Sequence variants of a minibinder against a Streptomyces SseB N-terminal domain-containing protein

A phenylalanine projecting from a strand marked the binding site on the target, an SseB protein N-terminal domain-containing protein from Streptomyces. The site also offered a broad hydrophobic surface, an acidic loop and a strand with backbone groups free for hydrogen bonding. All structures here were modelled, and every effect on binding should be read as a prediction drawn from them, not as a measurement.

Target sequence: MAAVRAGQGRSAAMIGEFRRTAVLVPLDDGGGLWTAGFEGVWWIHAFTDEPALARFAVAHGERRDWEYRTVLGARLLDVVVPGLGEPAGVALDVGGERPMLFPPVAGIVPDDVAVAL

Starting binder sequence: SDEALFDKNGKARVGREGMKMKDPKEIRAMHEAIWELFSDEFRRKLVELAKEEYGVDVDIDNITDEDYDVLWEVFLEAARKKR

The predicted pose of the binder on its target:
């Protein structure tokens, strides 16, 4: 069977799975969320588990024990992102083999903070 | 608790660490990862606007680094209008 099982539903499935997943959100020294700018958009960094966070720390020259909070993916997208006051996404597992970046668009973040074309 | 994530004004507590990635390979990988999570409709609109606003024809099956730059600029322009 030549299943042209295009990934059309794959992004929705990945978003849904992330939304049901508790992830680690590292805090900076001041107790705020670790965010980094990429091309004019802020990205809240989140990690699947402590090994994933450690891979990020090594890859980016960070050599300290990270304080973090455990937050449901849906809460990051639906509550934390809108609370930044500017366009922002969530970056999952940066420094790992399969990072995922959740951009601030409809279907991912609430419409009132989603970038629309 | 979520109160540790927000200040007294309800704004998310954010710490700024590192700016943007400087390694071209990392930048390309991030663009590809973002692109993967856009819907098909959003991707088509980005490509349409790249042509209308920048005169660039993007082949969705062979997106170059220059194409990603243009597609991202379209996105940023829309993001500026958002707030």
């Amino acid at each position: 069977m030549a299943a042209v099982r295009a990934g059309q539903g794959r992004s929705a499935a990945m978003i849904g799975e992330f939304r049901r997943t508790a992830v680690l959100v590292p805090l900076d020294d001041g107790g705020g969320l670790w965010t980094a700018g990429f091309e004019g958009v802020w990205w809240i960094h989140a990690f699947t588990d402590e090994p994933a966070l450690a891979r990020f720390a090594v890859a980016h020259g960070e050599r300290r024990d990270w304080e973090y909070r455990t937050v449901l993916g849906a809460r990051l997208l639906d509550v934390v992102v809108p609370g930044l006051g500017e366009p922002a996404g969530v970056a999952l597992d940066v420094g790992g083999e399969r990072p995922m970046l959740f951009p601030p668009v409809a279907g991912i973040v609430p419409d009132d903070v989603a970038v629309a074309l | 608790s979520d109160e540790a994530l927000f200040d007294k004004n309800g704004k998310a507590r954010v710490g700024r660490e590192g700016m943007k990635m400087k390694d071209p390979k990392e930048i390309r990988a991030m663009h590809e990862a973002i692109w993967e999570l856009f819907s098909d409709e959003f991707r088509r609109k980005l490509v349409e606007l790249a042509k209308e606003e920048y005169g660039v024809d993007v082949d969705i099956d062979n997106i170059t680094d220059e194409d990603y730059d243009v597609l991202w600029e379209v996105f940023l322009e829309a993001a500026r209008k958002k707030r």

The 83-residue binder paired a short strand, around its G15, with the backbone of target L33 and T35. Its first helix laid I27, M30, I34 and L37 across a surface that included target F38, W43, L101 and P103. Its second helix met target V105 and L117, and its third reached from target E39 to V115. Each trial was compared with the parent, meaning the best design up to that point, and mutations were carried forward only when they improved on it.

In trial 1, E17S left predicted affinity about the same. Binder E17, in the loop just after the strand, had rested against target W34 and made a backbone hydrogen bond with target T35. Serine kept both interactions and added a hydrogen bond to W34, which brought no evident benefit in this parent.

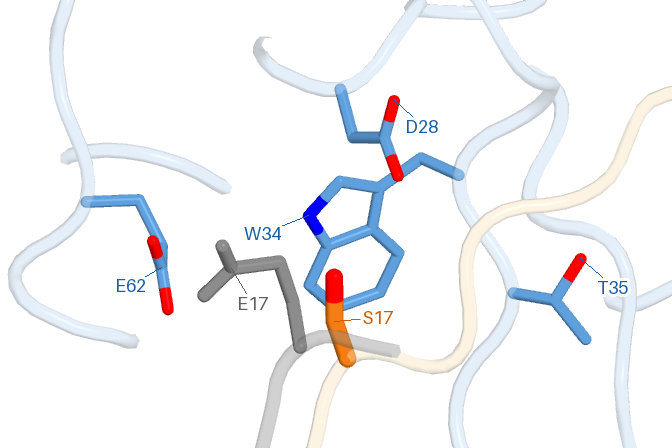
E17S is shown with the old side chain in gray, the new one in orange, and target D28, W34, T35 and E62 in blue. Here and below, any dashes link polar atoms that lie close in one sampled model; the text counts only contacts that most of the models share.

Trial 2, L37R/L46Y, underperformed in silico by a wide margin. In the parent, L37 of the first helix had nestled among target S11, M14, L101, F102 and P103, while L46 of the second touched target L117. The variant could not be placed reliably on the target, so its contacts were unknown. Forcing a charged arginine into a largely nonpolar pocket was a plausible cause, but its effect could not be separated from that of the bulkier tyrosine.

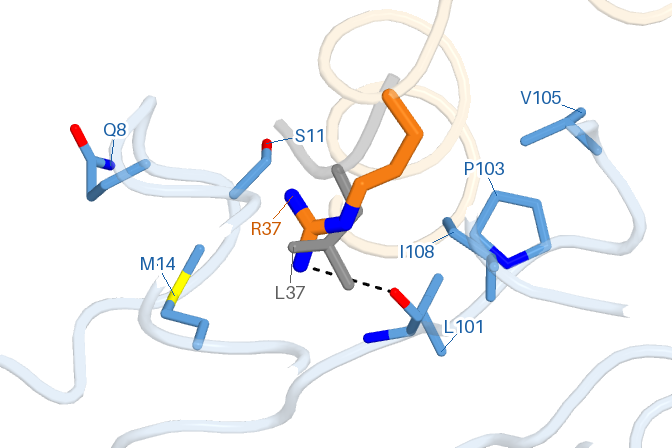
L37R is shown with target S11, M14, L101, P103 and V105.

With R16H in trial 3, the design performed much like the parent in silico. The arginine, on the binder strand, had lain against target W42, whereas the shorter histidine only grazed target T35. Elsewhere, binder H31 reached target E39 and binder A79 left target P87. The contact with W42 appeared to be dispensable.

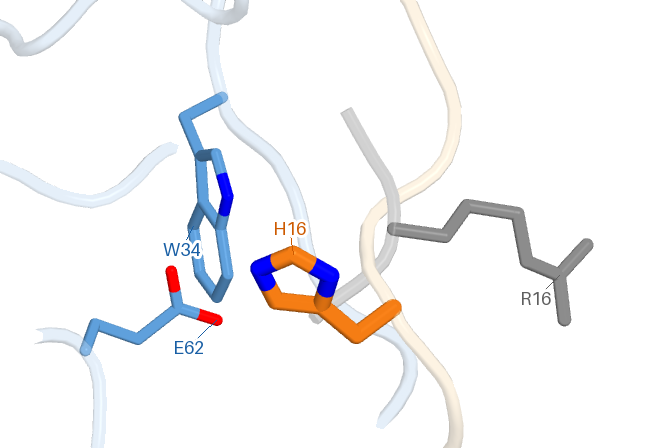
R16H is shown near target W34 and E62, with the old binder laid onto the new pose.

Predicted affinity was lower for W72Y in trial 4. The tryptophan, on the third helix, had contacted target E39 and V41 and formed a hydrogen bond to the E39 backbone. Tyrosine still touched E39, but lost V41 and bonded to the backbone of target F38 instead. Its hydroxyl may have favored a less suitable fit against this loop, although contacts were also gained and lost elsewhere, and no single one clearly explained the result.

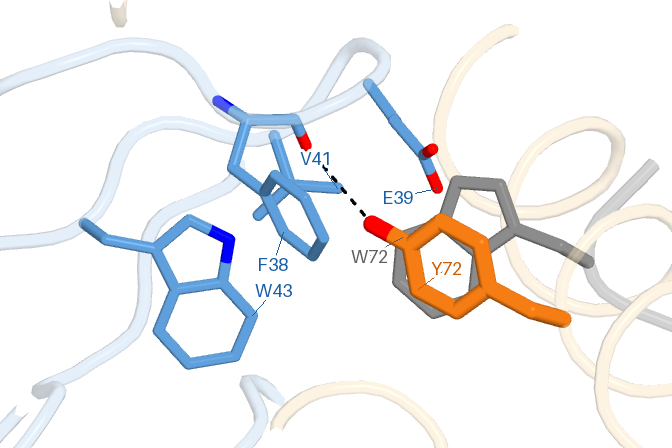
W72Y is shown with target F38, E39, V41 and W43.

In trial 5, E36Y was predicted to destabilize the complex severely. The glutamate, on the first helix, had only skimmed target S11 and M14. The tyrosine made a hydrogen bond to S11 through its backbone, but the neighboring binder L37 lost its contact with M14, and binder W72 lost target V41. A large ring here may have disturbed the seating of L37, though the contact changes were modest for so large a decline.

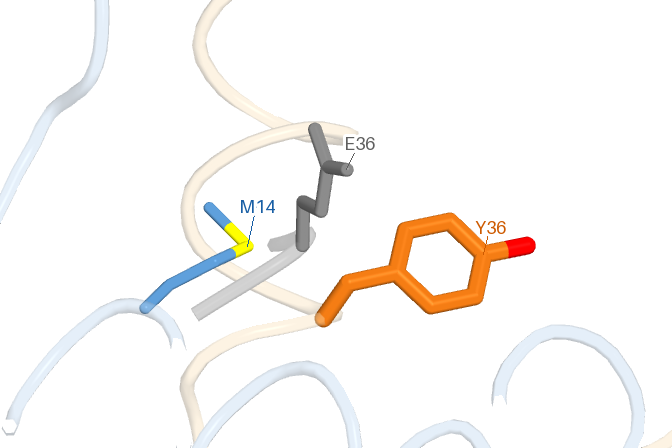
E36Y is shown beside target M14.

Trial 6, L76K, outperformed the parent in silico. Leucine on the third helix had presented a purely nonpolar side chain to target E39 and G40. Lysine still lay against E39 and also formed a salt bridge with it, suggesting that a polar residue suited this acidic loop better. Other contacts shifted too: binder L5 moved from target L33 to R69, and binder W72 lost both target V41 and its hydrogen bond to E39. The gain therefore could not be assigned to the salt bridge alone. L76K was carried forward.

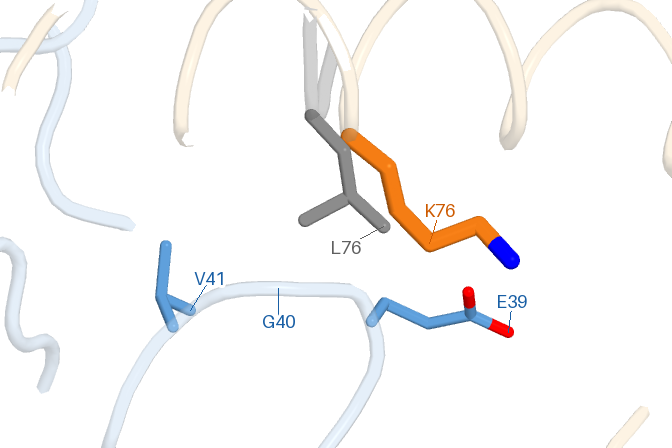
L76K is shown with target E39, G40 and V41.

R16Q/A78E, in trial 7, made little difference to predicted affinity. Binder R16 gave up target W42 and a salt bridge with target E86, and the glutamine instead met target D28 and W34, with backbone hydrogen bonds to D28 and T35. On the third helix, glutamate reached target L117, which alanine had scarcely touched. Gains and losses may have offset each other, or each may have been small.

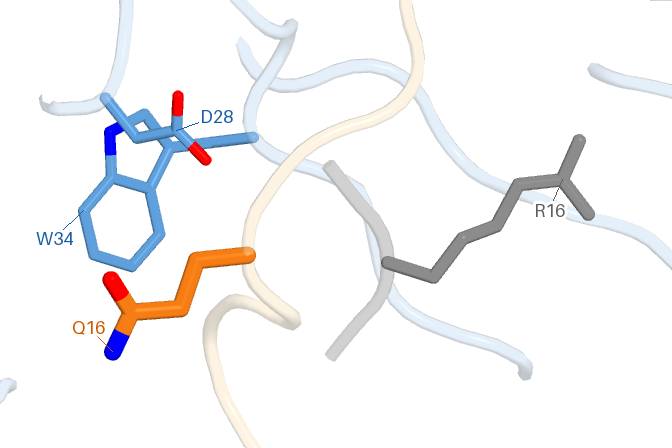
R16Q is shown near target D28 and W34, with the old binder laid onto the new pose.

In trial 8, K11N was predicted neither to stabilize nor to destabilize the complex. The lysine, in the loop before the binder strand, had made only glancing contact with target G83 and L84, and asparagine merely brushed G83. This fitted a peripheral position where neither side chain contributed much.

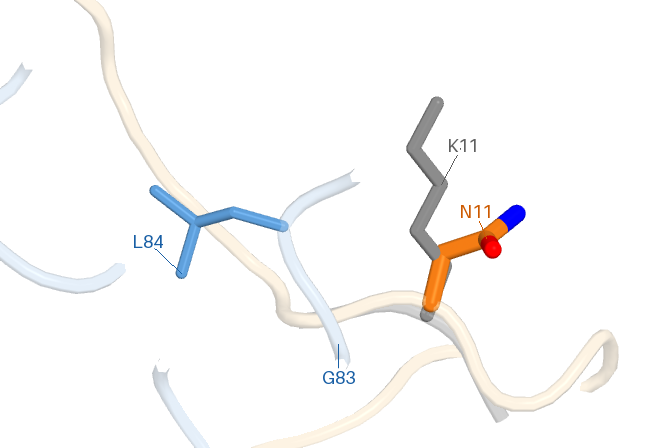
K11N is shown with target G83 and L84.

F42R roughly matched the parent in silico in trial 9. The phenylalanine, on the second helix, had lain against target V105 and L117. Arginine kept the V105 contact and made hydrogen bonds to the backbone of target A106 and L117. Its long aliphatic stem can stand in for part of a hydrophobic side chain, and the bonds from its charged tip may have made up the remainder.

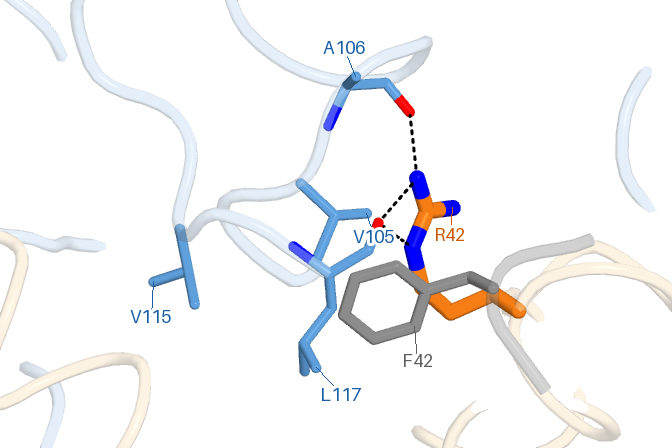
F42R is shown with target V105, A106, V115 and L117.

Trial 10 introduced E17P, and predicted affinity was essentially unchanged. In this parent, E17 made its backbone hydrogen bond with target T35 but lay near the like charge of target E62. Proline, which has no amide hydrogen, removed both the charge and the bond. The adjacent binder R16 gained a backbone bond with T35 and a salt bridge with E62, which may have compensated.

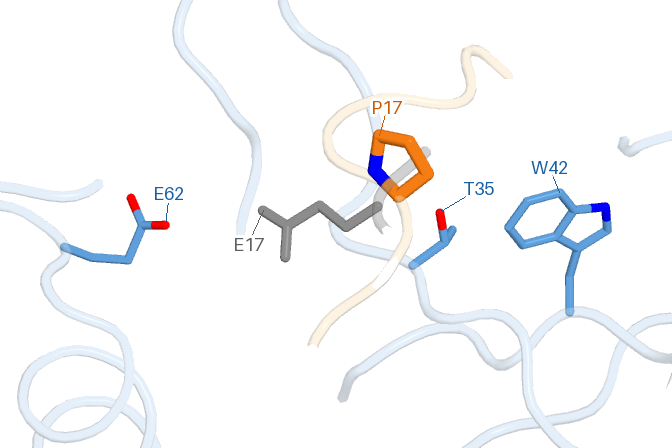
E17P is shown with target T35, W42 and E62.

In trial 11, M21Y/W72M was predicted to stabilize the complex. Binder M21, in the loop before the first helix, had touched only target F38. Tyrosine kept that contact, extended to target H60 and V94, and formed a hydrogen bond with target H45, as suits an aromatic ring with a polar tip in a partly polar recess. At binder position 72, methionine rested on target E39 just as tryptophan had. The contacts pointed to the tyrosine as the likelier source of the gain, but neither mutation was tested alone. Both were carried forward, in a model that now placed binder E17 close to target D28.

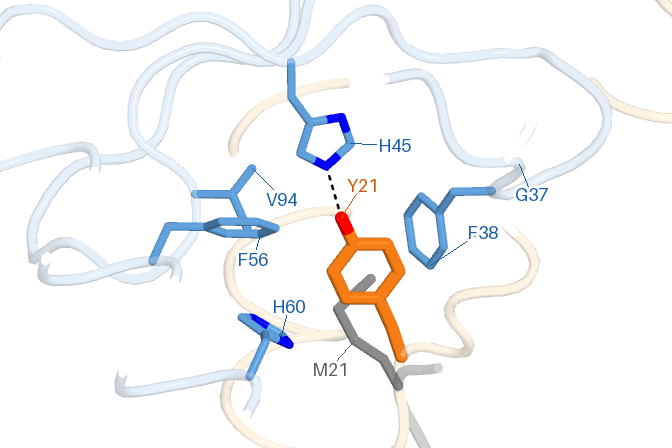
M21Y is shown with target F38, H45, F56, H60 and V94.

Predicted affinity held about level with F42V in trial 12. Valine preserved the contacts that phenylalanine had made with target V105 and L117, although binder L49, further along the second helix, lost touch with L117. Together with the arginine variant, this suggested that the position did not need an aromatic ring.

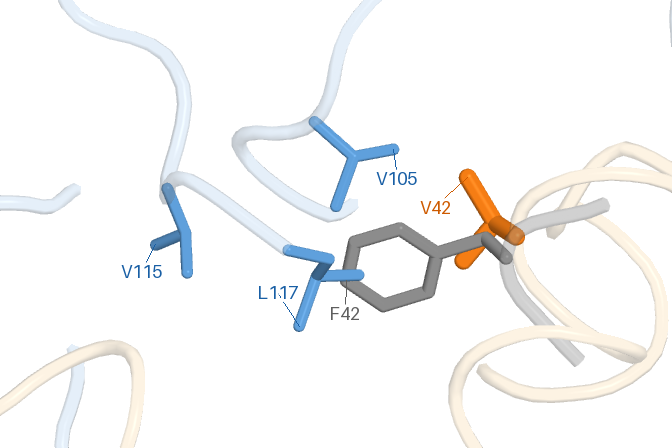
F42V is shown with target V105, V115 and L117.

Trial 13, A78L, performed on a par with the parent in silico. Like alanine, leucine at this third-helix position made only marginal contact with target V115, A116 and L117. Meanwhile, binder L46 and L49 lost L117, and binder F75 lost V115. The added hydrophobic bulk apparently found no pocket to fill.

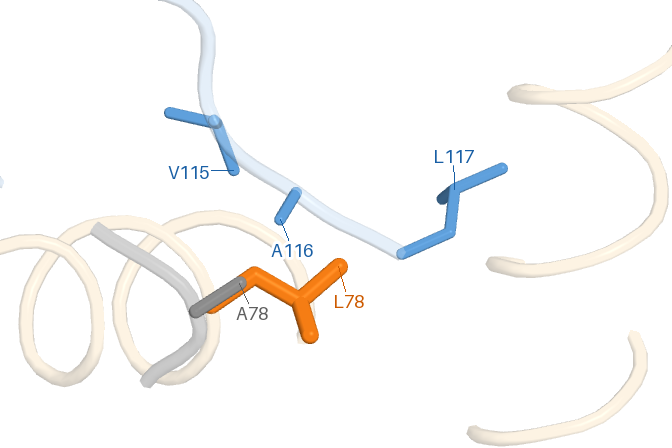
A78L is shown with target V115, A116 and L117.

In trial 14, E17S was made on the current parent, and predicted affinity was higher. Serine retained the contact with target W34 and the backbone bond with target T35 while removing a negative charge close to target D28. Nearby, binder A12 regained target L84, and binder V14 and G15 made further contact with T35. Relief of repulsion probably let the strand settle more closely. The starting design had shown no such close approach between E17 and D28, which could explain why the same mutation was neutral in trial 1. E17S was carried forward.

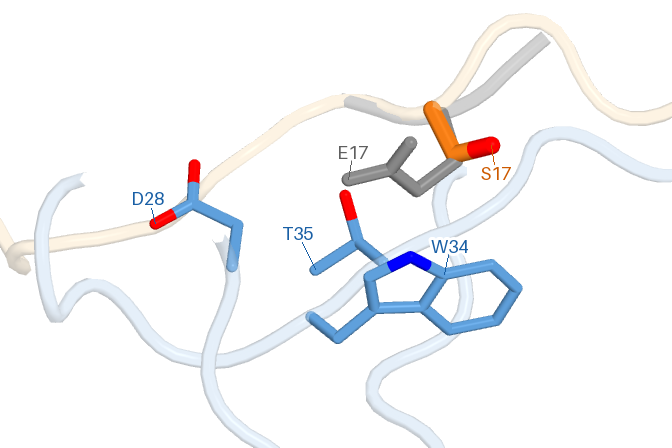
E17S is shown with target D28, W34 and T35.

E3Y/K76D, in trial 15, left the predicted stability of the complex about the same. Binder E3, in the N-terminal loop, had made a backbone hydrogen bond to target R69, whereas tyrosine found no consistent partner. Aspartate at binder position 76 exchanged the salt bridge with target E39 for a like-charge approach, but stayed against E39 and G40 and bonded to the G40 backbone. Binder E36 also gained a salt bridge with target R10. Although the paired mutations could have masked each other, the result suggested that polarity at position 76 mattered more than positive charge.

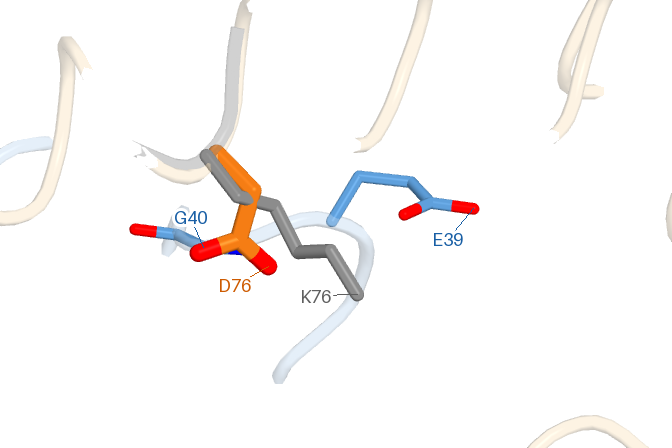
K76D is shown with target E39 and G40.

In trial 16, D40E neither outperformed nor underperformed the parent in silico. Aspartate at the start of the second helix had lain at the fringe of target V4 and Q8, and the longer glutamate still only grazed Q8. A salt bridge between binder E36 and target R10 appeared again, without evident benefit.

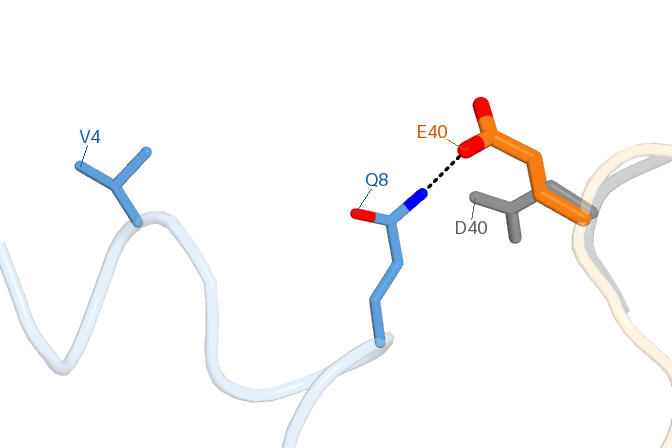
D40E is shown with target V4 and Q8.

Trial 17, A4S, gave much the same predicted affinity as the parent. Both alanine and serine, in the binder's N-terminal loop, hardly reached target R69, so the added hydroxyl gained no partner on the target. Binder F6 recovered a contact with target V80, to no apparent effect.

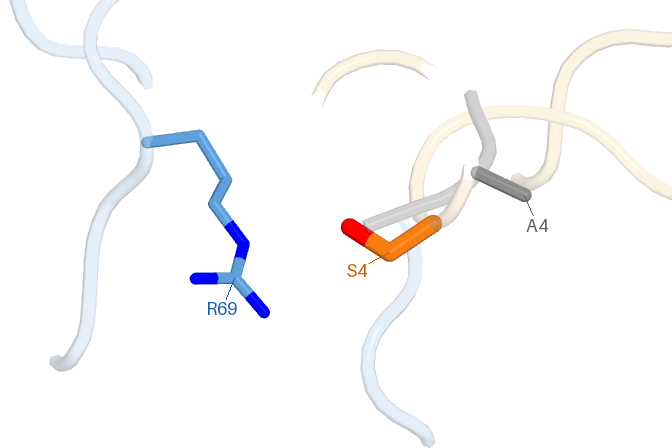
A4S is shown beside target R69.

The best design overall was that of trial 14, which carried E17S/M21Y/W72M/L76K. It far outperformed the starting design in silico, and its interface was modelled with confidence.

Final binder sequence: SDEALFDKNGKARVGRSGMKYKDPKEIRAMHEAIWELFSDEFRRKLVELAKEEYGVDVDIDNITDEDYDVLMEVFKEAARKKR

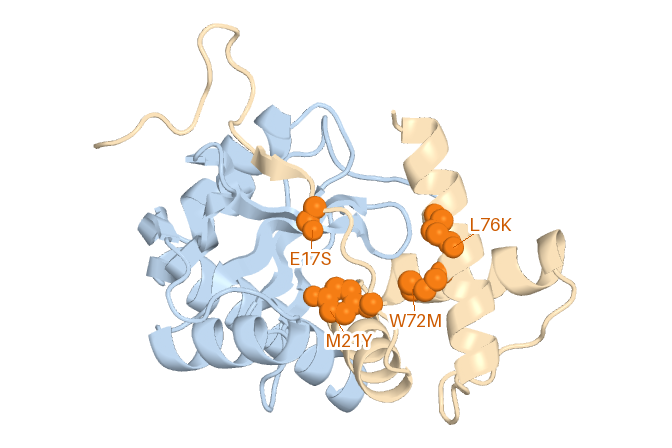
The whole final complex is shown with the target in pale blue, the binder in pale orange, and the side chains that differ from the start as orange spheres.

Taken together, the predictions favored a binder that combined backbone pairing with broad hydrophobic cover. Binder R13, G15 and S17 bonded to the backbone of target L33 and T35. Binder I27, M30, I34 and L37 covered the surface formed by target M14, F38, W43 and L101 to P103, while binder F38, F42, L46 and F75 continued across target P103 to V105, V115 and L117. Most of these positions were never varied alone, so their importance was inferred from contacts.

Around this core, the predictions favored a small, uncharged residue at binder position 17 when it lay near target D28, and a polar residue at position 76 beside target E39. They also favored tyrosine at binder position 21, reaching target H45 and H60, in combination with methionine at 72. Binder positions 4, 11, 16, 40, 42 and 78 tolerated the substitutions tried but gained nothing from them. The changes to avoid were tyrosine at binder position 72 and, above all, tyrosine at 36 or the combination of arginine at 37 with tyrosine at 46.